# Designing a nanobody against a putative N-formylglutamate amidohydrolase

The nanobody covers a surface made of a helix, the loop and strand that follow it, and part of a second helix near the C-terminus. The target is a putative N-formylglutamate amidohydrolase family protein from Alphaproteobacteria. All structures and binding effects here are inferred by computation, not observed.

Target sequence: MMPATKPFLSEADGAPFEVINPDGASRIVLVCEHASNRVPEKLGDLGLTSAQLESHVAWDPGARELAVSLSDAFDAPLVAARFSRLVYDCNRPPHAVSAMPHETEVCPIPGNRWITQRERQERASALYEPFQQAVHRLIAKRQVDRKPPVLVTVHSYTPVFHGVKREVEIGFLHGEDASLAQALATDCSARSAYDVRLNEPYAPKDGVLHTIERQLESGPFPYVMIEVRNDLLTDPDKRTDIHALLAESLGAILSDI

Starting nanobody: QVQLVESGGGLVQAGGTLKLSCAASGSISNIVAEAWYRQAPGKQRELVASIIIFDKTTYADSVKGRFTISKDNAENTLYLRMNSLKPEDTAVYYCKAIKLSKNKINKYWGQGTQVTVSS

Predicted starting complex, target first:
Amino acid sequence: MMPATKPFLSEADGAPFEVINPDGASRIVLVCEHASNRVPEKLGDLGLTSAQLESHVAWDPGARELAVSLSDAFDAPLVAARFSRLVYDCNRPPHAVSAMPHETEVCPIPGNRWITQRERQERASALYEPFQQAVHRLIAKRQVDRKPPVLVTVHSYTPVFHGVKREVEIGFLHGEDASLAQALATDCSARSAYDVRLNEPYAPKDGVLHTIERQLESGPFPYVMIEVRNDLLTDPDKRTDIHALLAESLGAILSDI
Amino acid sequence: QVQLVESGGGLVQAGGTLKLSCAASGSISNIVAEAWYRQAPGKQRELVASIIIFDKTTYADSVKGRFTISKDNAENTLYLRMNSLKPEDTAVYYCKAIKLSKNKINKYWGQGTQVTVSS
């Protein structure tokens, strides 16, 4: 039957992810799972307005630009998702409800309301698996080359969530191994006035470390998730200061490895 | 709690030298980084220099080559040696300490010491 075999991603959609600086020499591997607010042609606009798709519910505003800045500063490869977290959140396993949510904190997602098990598997195969395999290839190459990888994931978050202001400005998130996150939080706190915290605004109990946890199955290796409040990444002057701070801090911490 | 007390400020002519001290006391065993900041009248507080546990130092561009941050761990005292002072270095200088305990970052400030550089 012709309709049942149409690919999930059209030719116009392109690849499910992009790799920036794929031949970068750094031991750092950068990841940005929420880099884009695009929706595949097959799904239209998910039943959402342009304003909703531009908002933080659909992606991490400013996070891709931060990740690109770090990729350039370190000559590090970056794997960035090309489609909205609302289509498939690559930082969630396929069985999680939150991988393809029916609603956000502020609105329902009509295009996900009637999603079937077959459609869930289709999105995971088209978006999730290729994304995780791309990250794994970069990590595995470094392990084969006996150049221990450092996995850095890059995110942003809204200043106000469920009506509550988030005072934390920069979060360094970690699981069992806190060492890189603690070093970065210490250094950023010493050299800046930003409100820097560990495991805020999110923590491992919130299920936000999936890519890191999956990739650590081939570990161990140093890792951190960087979370920046998105108002600091959308203002041009604050963005420049944040990019410089994080590049300088990460460089200083990793120079002795 | 950590208490930080700055000393060594004062009036100096342009081209002169000062050495600031910041003595730390209290629960100091988990201090993992320290810094000097300054605040000129009408301006925001700005980083001057920082030092982390492994003696890695940073400096603001405006003071590189003129100022040196150092730490005496035996005396729990942070120093800032300031050479070739300029009128634009006039500010209140503050020391800052970063304590890491039980995965919490705590920040402590001293009361400040005035540095005035006359032309």
């Amino acid at each position: 039957m012709m309709p049942a075999t149409k690919p999930f991603l059209s030719e116009a959609d392109g690849a499910p992810f992009e790799v920036i600086n794929p031949d970068g020499a750094s031991r750092i591997v950068l990841v940005c799972e929420h880099a884009s607010n695009r929706v595949p042609e097959k799904l239209g606009d998910l039943g959402l307005t342009s304003a909703q798709l531009e908002s933080h519910v659909a992606w991490d505003p400013g996070a891709r630009e931060l990740a690109v800045s770090l990729s350039d500063a370190f000559d590090a490869p970056l794997v960035a998702a090309r489609f909205s977290r609302l289509v498939y959140d690559c930082n969630r396993p396929p069985h999680a409800v939150s991988a393809m949510p029916h609603e956000t904190e502020v609105c329902p997602i009509p295009g996900n309301r009637w999603i079937t098990q077959r459609e869930r598997q289709e999105r995971a195969s088209a978006l999730y698996e290729p994304f995780q395999q791309a990250v794994h290839r970069l990590i595995a190459k470094r392990q084969v080359d006996r150049k221990p990888p450092v996995l850095v994931t890059v995110h942003s978050y809204t200043p106000v969530f469920h009506g509550v202001k988030r005072e934390v400005e920069i979060g360094f998130l970690h699981g069992e191994d806190a060492s890189l996150a603690q070093a970065l939080a210490t250094d950023c706190s010493a050299r800046s006035a930003y409100d820097v915290r560990l495991n805020e605004p999110y923590a491992p109990k919130d299920g936000v470390l999936h890519t890191i946890e999956r990739q650590l199955e081939s570990g161990p290796f140093p890792y951190v998730m960087i979370e920046v409040r998105n108002d600091l990444l959308t203002d041009p002057d604050k963005r420049t200061d944040i990019h410089a701070l994080l590049a300088e801090s990460l460089g200083a911490i990793l120079s002795d490895i | 709690q950590v208490q930080l007390v700055e000393s060594g400020g004062g009036l100096v002519q342009a081209g002169g030298t000062l050495k600031l001290s910041c003595a730390a006391s209290g629960s100091i065993s988990n201090i993992v980084a320290e810094a000097w900041y300054r605040q000129a009248p009408g301006k925001q507080r700005e980083l001057v220099a920082s030092i982390i546990i492994f003696d890695k130092t940073t400096y603001a561009d405006s003071v590189k080559g003129r100022f040196t941050i150092s730490k005496d761990n035996a005396e729990n005292t942070l120093y800032l040696r300031m050479n070739s002072l300029k009128p634009e270095d006039t500010a209140v200088y503050y020391c800052k300490a970063i304590k890491l305990s039980k995965n919490k970052i705590n920040k402590y400030w001293g009361q400040g010491t005035q540095v005035t550089v006359s032309s």

Residues are numbered sequentially along each chain, not by an antibody scheme. The target's main helix spans roughly Gln182 to Arg191, the loop Ser192 to Asp195, and the strand Val196 to Leu198, while the second helix carries Ala252, Ile253 and Asp256. Every substitution is in the nanobody, and each variant is made from, and compared with, the best design so far.

1. Val32Tyr, Ala35Val and Lys96Arg together are expected to reduce affinity sharply. Previously, Val32 in CDR1 rested on the target's Thr186, Ala35 grazed its Ala190, and Lys96 in CDR3 hydrogen-bonded to the backbone of Ser189 and Ser192. The variant has no reliable pose. All three replacements are larger, so crowding against the helix is plausible, but none can be singled out.

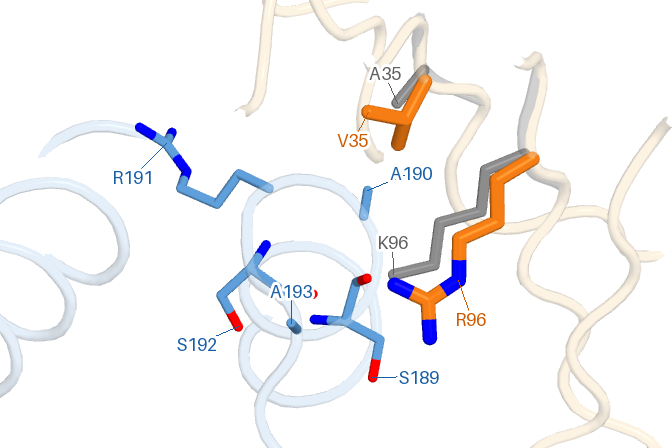
Lys96Arg and Ala35Val are laid onto the earlier design's pose near target residues Ser189 to Ala193, with old side chains gray, new ones orange and the target blue. These views use one predicted model apiece and draw its polar contacts as dashes; the text counts only contacts that most of the models share.

2. Ile105Tyr, in CDR3, is expected to enhance affinity. Isoleucine touched the target's Ala185 and Leu198. Tyrosine keeps both, adds Thr186, Ser189 and Val196, and forms a backbone-to-backbone hydrogen bond with Val196. The ring seems to fill the space between helix and strand more completely. The nanobody's Tyr37 and Lys96 also gain hydrogen bonds to the target backbone, though a few packing contacts elsewhere are lost. This becomes the best design so far.

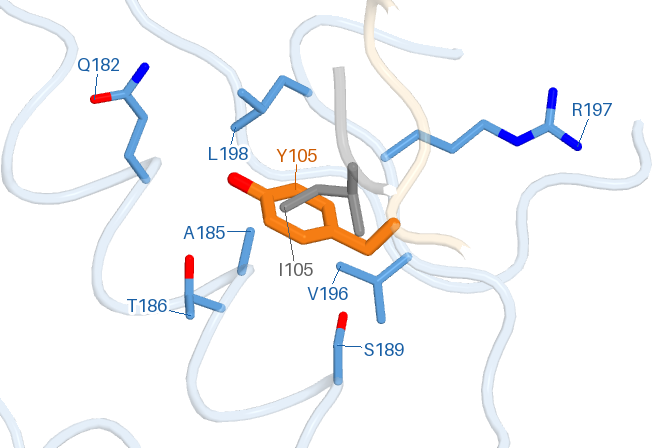
Ile105Tyr is shown with the target's Ala185, Thr186, Ser189, Val196 and Leu198.

3. Combining Val32Arg, Thr58Tyr and Lys96Leu is computed to be unfavorable. Tyr58 in CDR2 lies against the target's Arg191, which threonine only brushed, but Arg32 has little contact with Thr186. Leucine cannot make Lys96's hydrogen bonds to the backbone of Ser189, Ala190 and Ser192. Exposed carbonyls at a helix end suit a positive amine, so that loss is a likely contributor.

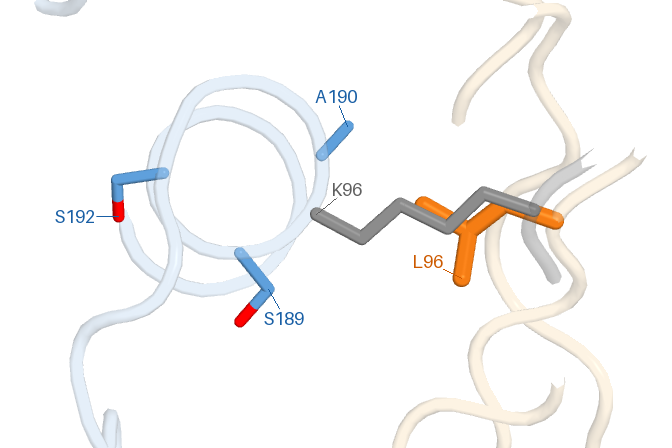
Lys96Leu is shown beside the target's Ser189, Ala190 and Ser192.

4. Thr58Ser leaves predicted affinity about the same. Threonine sat at the fringe of the target's Asp187 and Arg191, whereas serine hydrogen-bonds to Arg191. A bond to an exposed arginine competes with water, which may explain why it adds little. Thr58 stays.

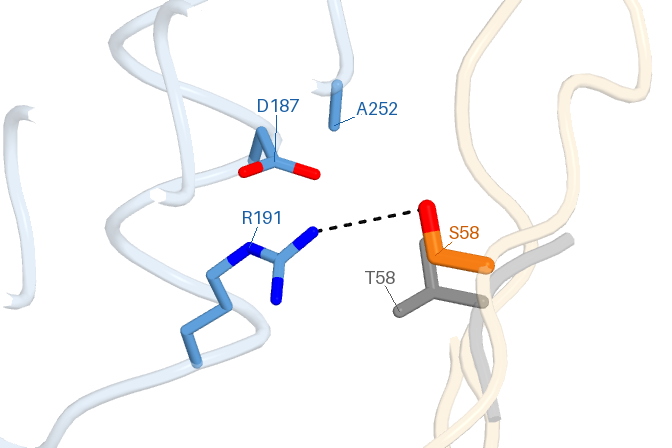
Thr58Ser is shown near the target's Asp187 and Arg191.

5. Ile52Val, Tyr105Phe and Lys107Gly are together expected to reduce affinity. Phenylalanine keeps all of tyrosine's contacts. In CDR2, the shorter Val52 holds the target's Thr186 but no longer reaches Asp187. In CDR3, glycine gives up Lys107's packing on Ser189 and Ala193 and its hydrogen bond to the Tyr194 backbone. The two shortened side chains are the likelier causes, though neither is tested alone.

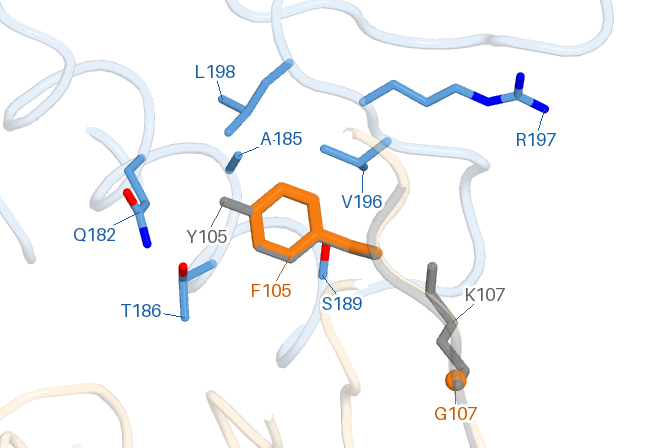
Tyr105Phe and Lys107Gly are shown with the target's Ala185, Ser189, Val196 and Leu198.

6. The set Ser50Ala, Lys96Glu and Asn103Tyr is computed to be strongly unfavorable. No dependable pose emerges. Ser50 in CDR2 had only grazed the target's Ala190, while Asn103 in CDR3 packed on Leu198 and hydrogen-bonded to its backbone. Glutamate at 96 would bring a negative charge to carbonyl oxygens that had accepted bonds from lysine. Repulsion is a reasonable guess, but the change at 103 could also matter.

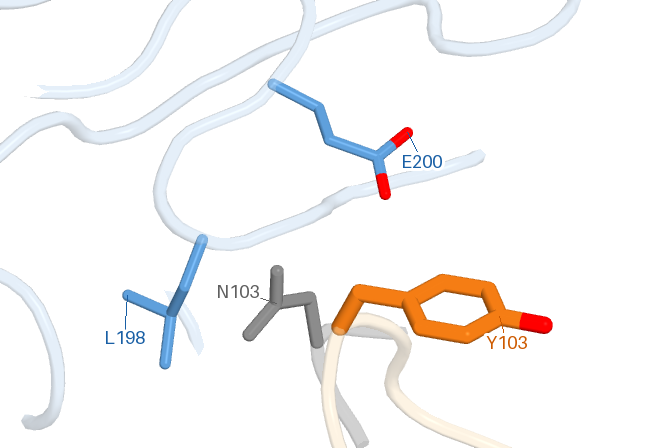
Asn103Tyr is shown with the target's Leu198 and Glu200.

7. A large drop in affinity is expected from Lys96Tyr, Asn103Ala and Tyr105Ser. Again the nanobody cannot be placed with confidence. The variant removes the amine at the target's helix end, the amide beside Leu198 and the ring between helix and strand. Their separate costs cannot be told apart.

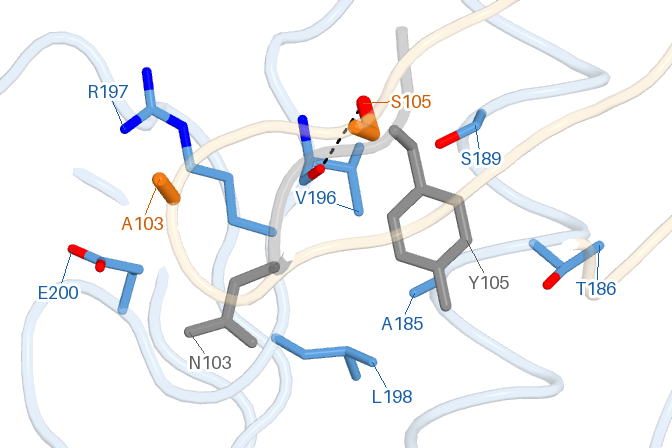
Tyr105Ser and Asn103Ala are shown with the target's Ala185, Ser189, Val196 and Leu198.

8. Lys56Leu, in CDR2, is computed to be roughly neutral. Lysine lay along the target's Ala252, Ile253 and Asp256, with a hydrogen bond to the Ala252 backbone and a salt bridge to Asp256. Leucine keeps only the packing on Asp256, while the nanobody's Thr58 gains a hydrogen bond to Arg191. The salt bridge appears dispensable, as exposed ones often are. Lys56 is retained for now.

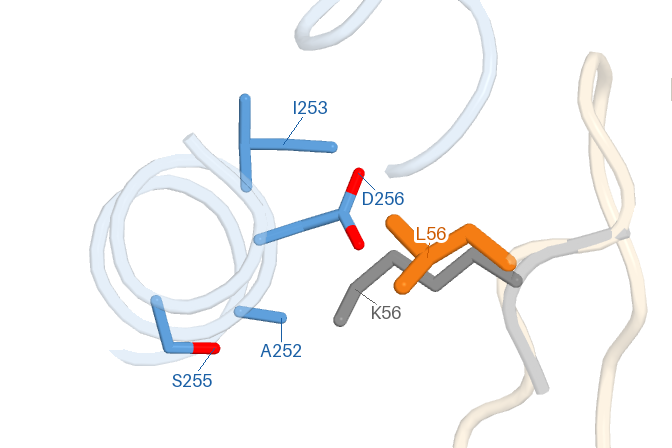
Lys56Leu is shown against the target's Ala252, Ile253 and Asp256.

9. Ile98Asn, in CDR3, is expected to reduce affinity greatly. Isoleucine covered the target's Ser189 and Ala190. Asparagine stays on Ser189 and hydrogen-bonds to its backbone, but leaves Ala190, and the nanobody's Lys96 loses its bond to that residue. New contacts elsewhere do not compensate. This site probably prefers a nonpolar side chain, since an amide must shed water to sit against the helix.

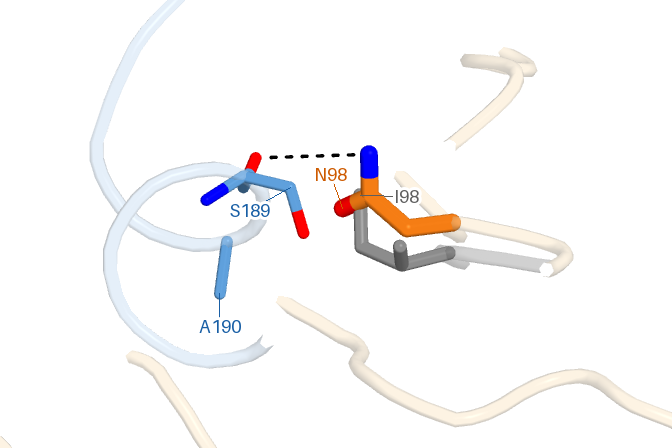
Ile98Asn is shown beside the target's Ser189 and Ala190.

10. With Ile52Leu, Lys56Leu and Tyr105Phe, expected affinity is essentially unchanged. Leu52 touches the target's Thr186 and Asp187 as isoleucine did, and Leu56 rests on Ile253 and Asp256. Phe105 keeps tyrosine's packing, although the backbone bond to Val196 is absent here. This suggests that the ring matters more than its hydroxyl. The variant is not carried forward.

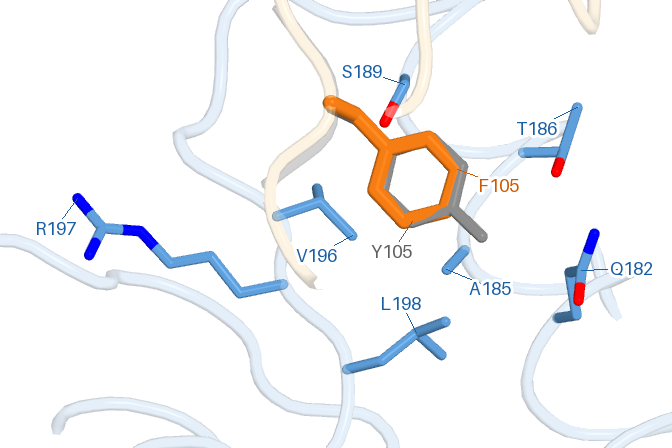
Tyr105Phe is shown with the target's Ala185, Thr186, Ser189, Val196 and Leu198.

11. Lys56Ser, Thr58Gly and Tyr105Ile are computed to be highly unfavorable as a group. Ser56 and Gly58 make no lasting contact, and Ile105 touches only the target's Ala185 and Arg197. The nanobody shifts, gaining contacts with His174 and Gln182 while losing some with Thr186, Ala190 and Arg191. Undoing variant 2 probably contributes, and the smaller CDR2 side chains may add to the loss.

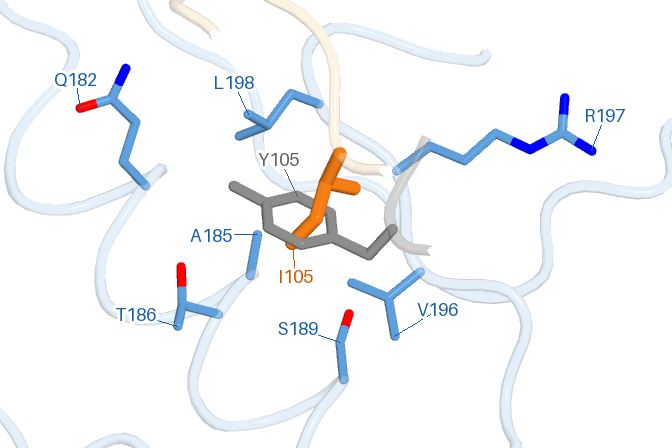
Tyr105Ile is shown with the target's Gln182, Ala185, Arg197 and Leu198.

12. Tyr105Trp alone is expected to reduce affinity substantially. Tryptophan still lies against the target's Ala185, Thr186, Ser189 and Leu198, adds Arg197, and hydrogen-bonds to Thr186. However, it loses both the packing and the backbone bond with Val196. That bond was also missing in variant 10, with no net cost, so a poor fit of the larger double ring is the likelier explanation.

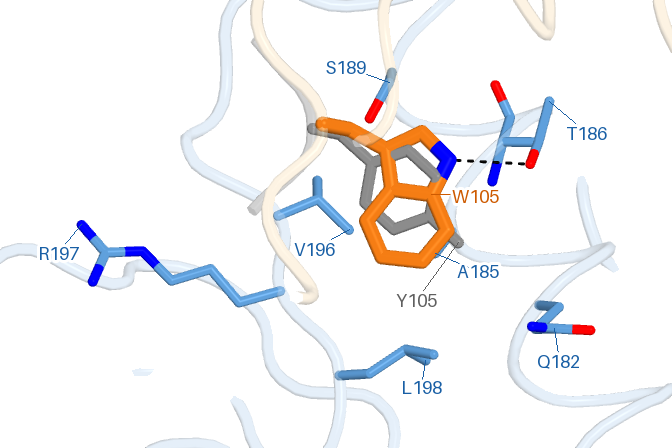
Tyr105Trp is shown with the target's Thr186, Val196, Arg197 and Leu198.

13. Lys107His is computed to make little difference. Histidine keeps lysine's packing on the target's Ser189 and Ala193 but lacks its hydrogen bond to the Tyr194 backbone. Alongside the glycine in variant 5, this hints that covering the loop matters more than that bond. Lys107 stays.

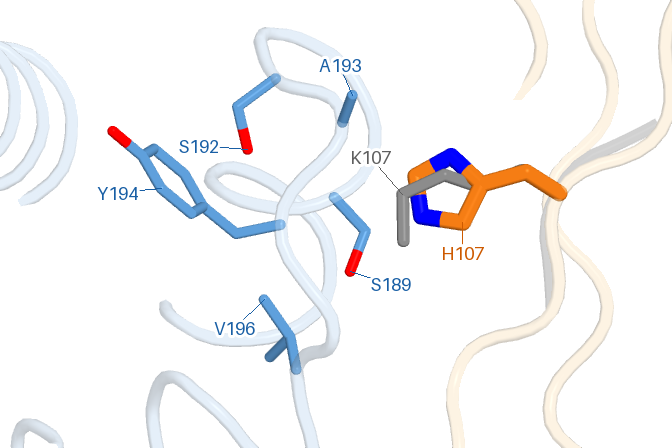
Lys107His is shown near the target's Ser189, Ala193 and Tyr194.

14. Ile52Leu, Lys56Leu and Ile98Val together are expected to enhance affinity. Leu52 keeps the target's Thr186 and Asp187, and Leu56 packs along Ala252, Ile253 and Asp256 without lysine's polar bonds. Val98 retains only Ser189 but, unlike asparagine, remains nonpolar. The nanobody's unchanged Phe54 now settles on Ala183 and Ile253, and Thr58 hydrogen-bonds to Arg191. Trimming position 98 may let CDR2 seat better across both helices, but valine is never tested alone, so the gain belongs to the combination. All three are kept.

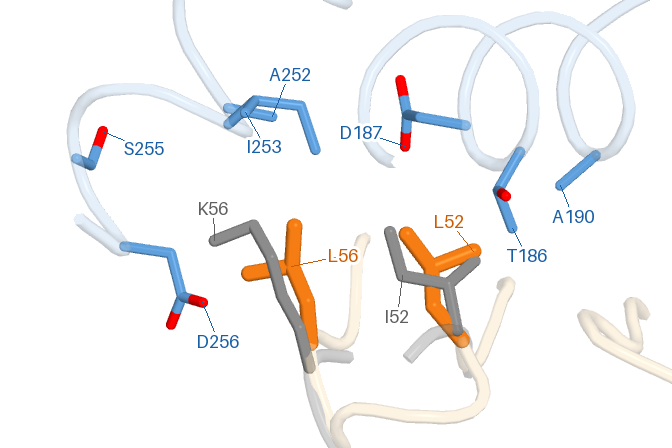
Lys56Leu and Ile52Leu are shown with the target's Thr186, Asp187, Ala252, Ile253 and Asp256.

Variant 14 is the best design overall. It carries Ile52Leu, Lys56Leu, Ile98Val and Ile105Tyr, has a confidently modelled interface, and is predicted to bind far better than the starting nanobody.

Final nanobody: QVQLVESGGGLVQAGGTLKLSCAASGSISNIVAEAWYRQAPGKQRELVASILIFDLTTYADSVKGRFTISKDNAENTLYLRMNSLKPEDTAVYYCKAVKLSKNKYNKYWGQGTQVTVSS

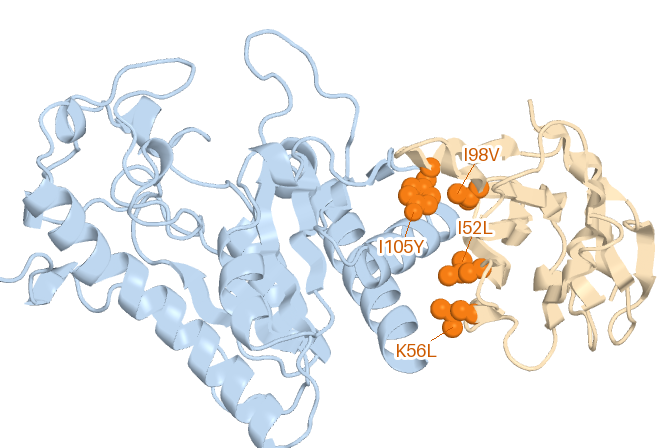
The final complex is shown with the target pale blue, the nanobody pale orange, and side chains that differ from the start as orange spheres.

The predictions favor a six-membered aromatic ring at nanobody position 105, bridging the target's helix and strand, and a nonpolar isoleucine or valine at 98, against Ser189. They also support keeping Lys96, which joins the framework's Tyr37 in bonding to the backbone at the helix end. Every variant that replaces it fares worse, although each carries other substitutions too.

In CDR2, the favored arrangement is leucine at 52 and 56, with Phe54 touching both target helices. Position 58 accepts threonine or serine, and 107 accepts lysine or histidine. Asn103, bonded to the target's strand, is replaced only in variants that lose their pose, so keeping it is the cautious choice.

The clearest things to avoid are tryptophan at 105 and asparagine at 98, both of which add a hydrogen bond yet lower predicted affinity. Combinations that cut contacting side chains down to glycine or serine also fare poorly. On this surface, the predictions favor close nonpolar fit and preserved bonds to the backbone at the helix end over additional polar contacts.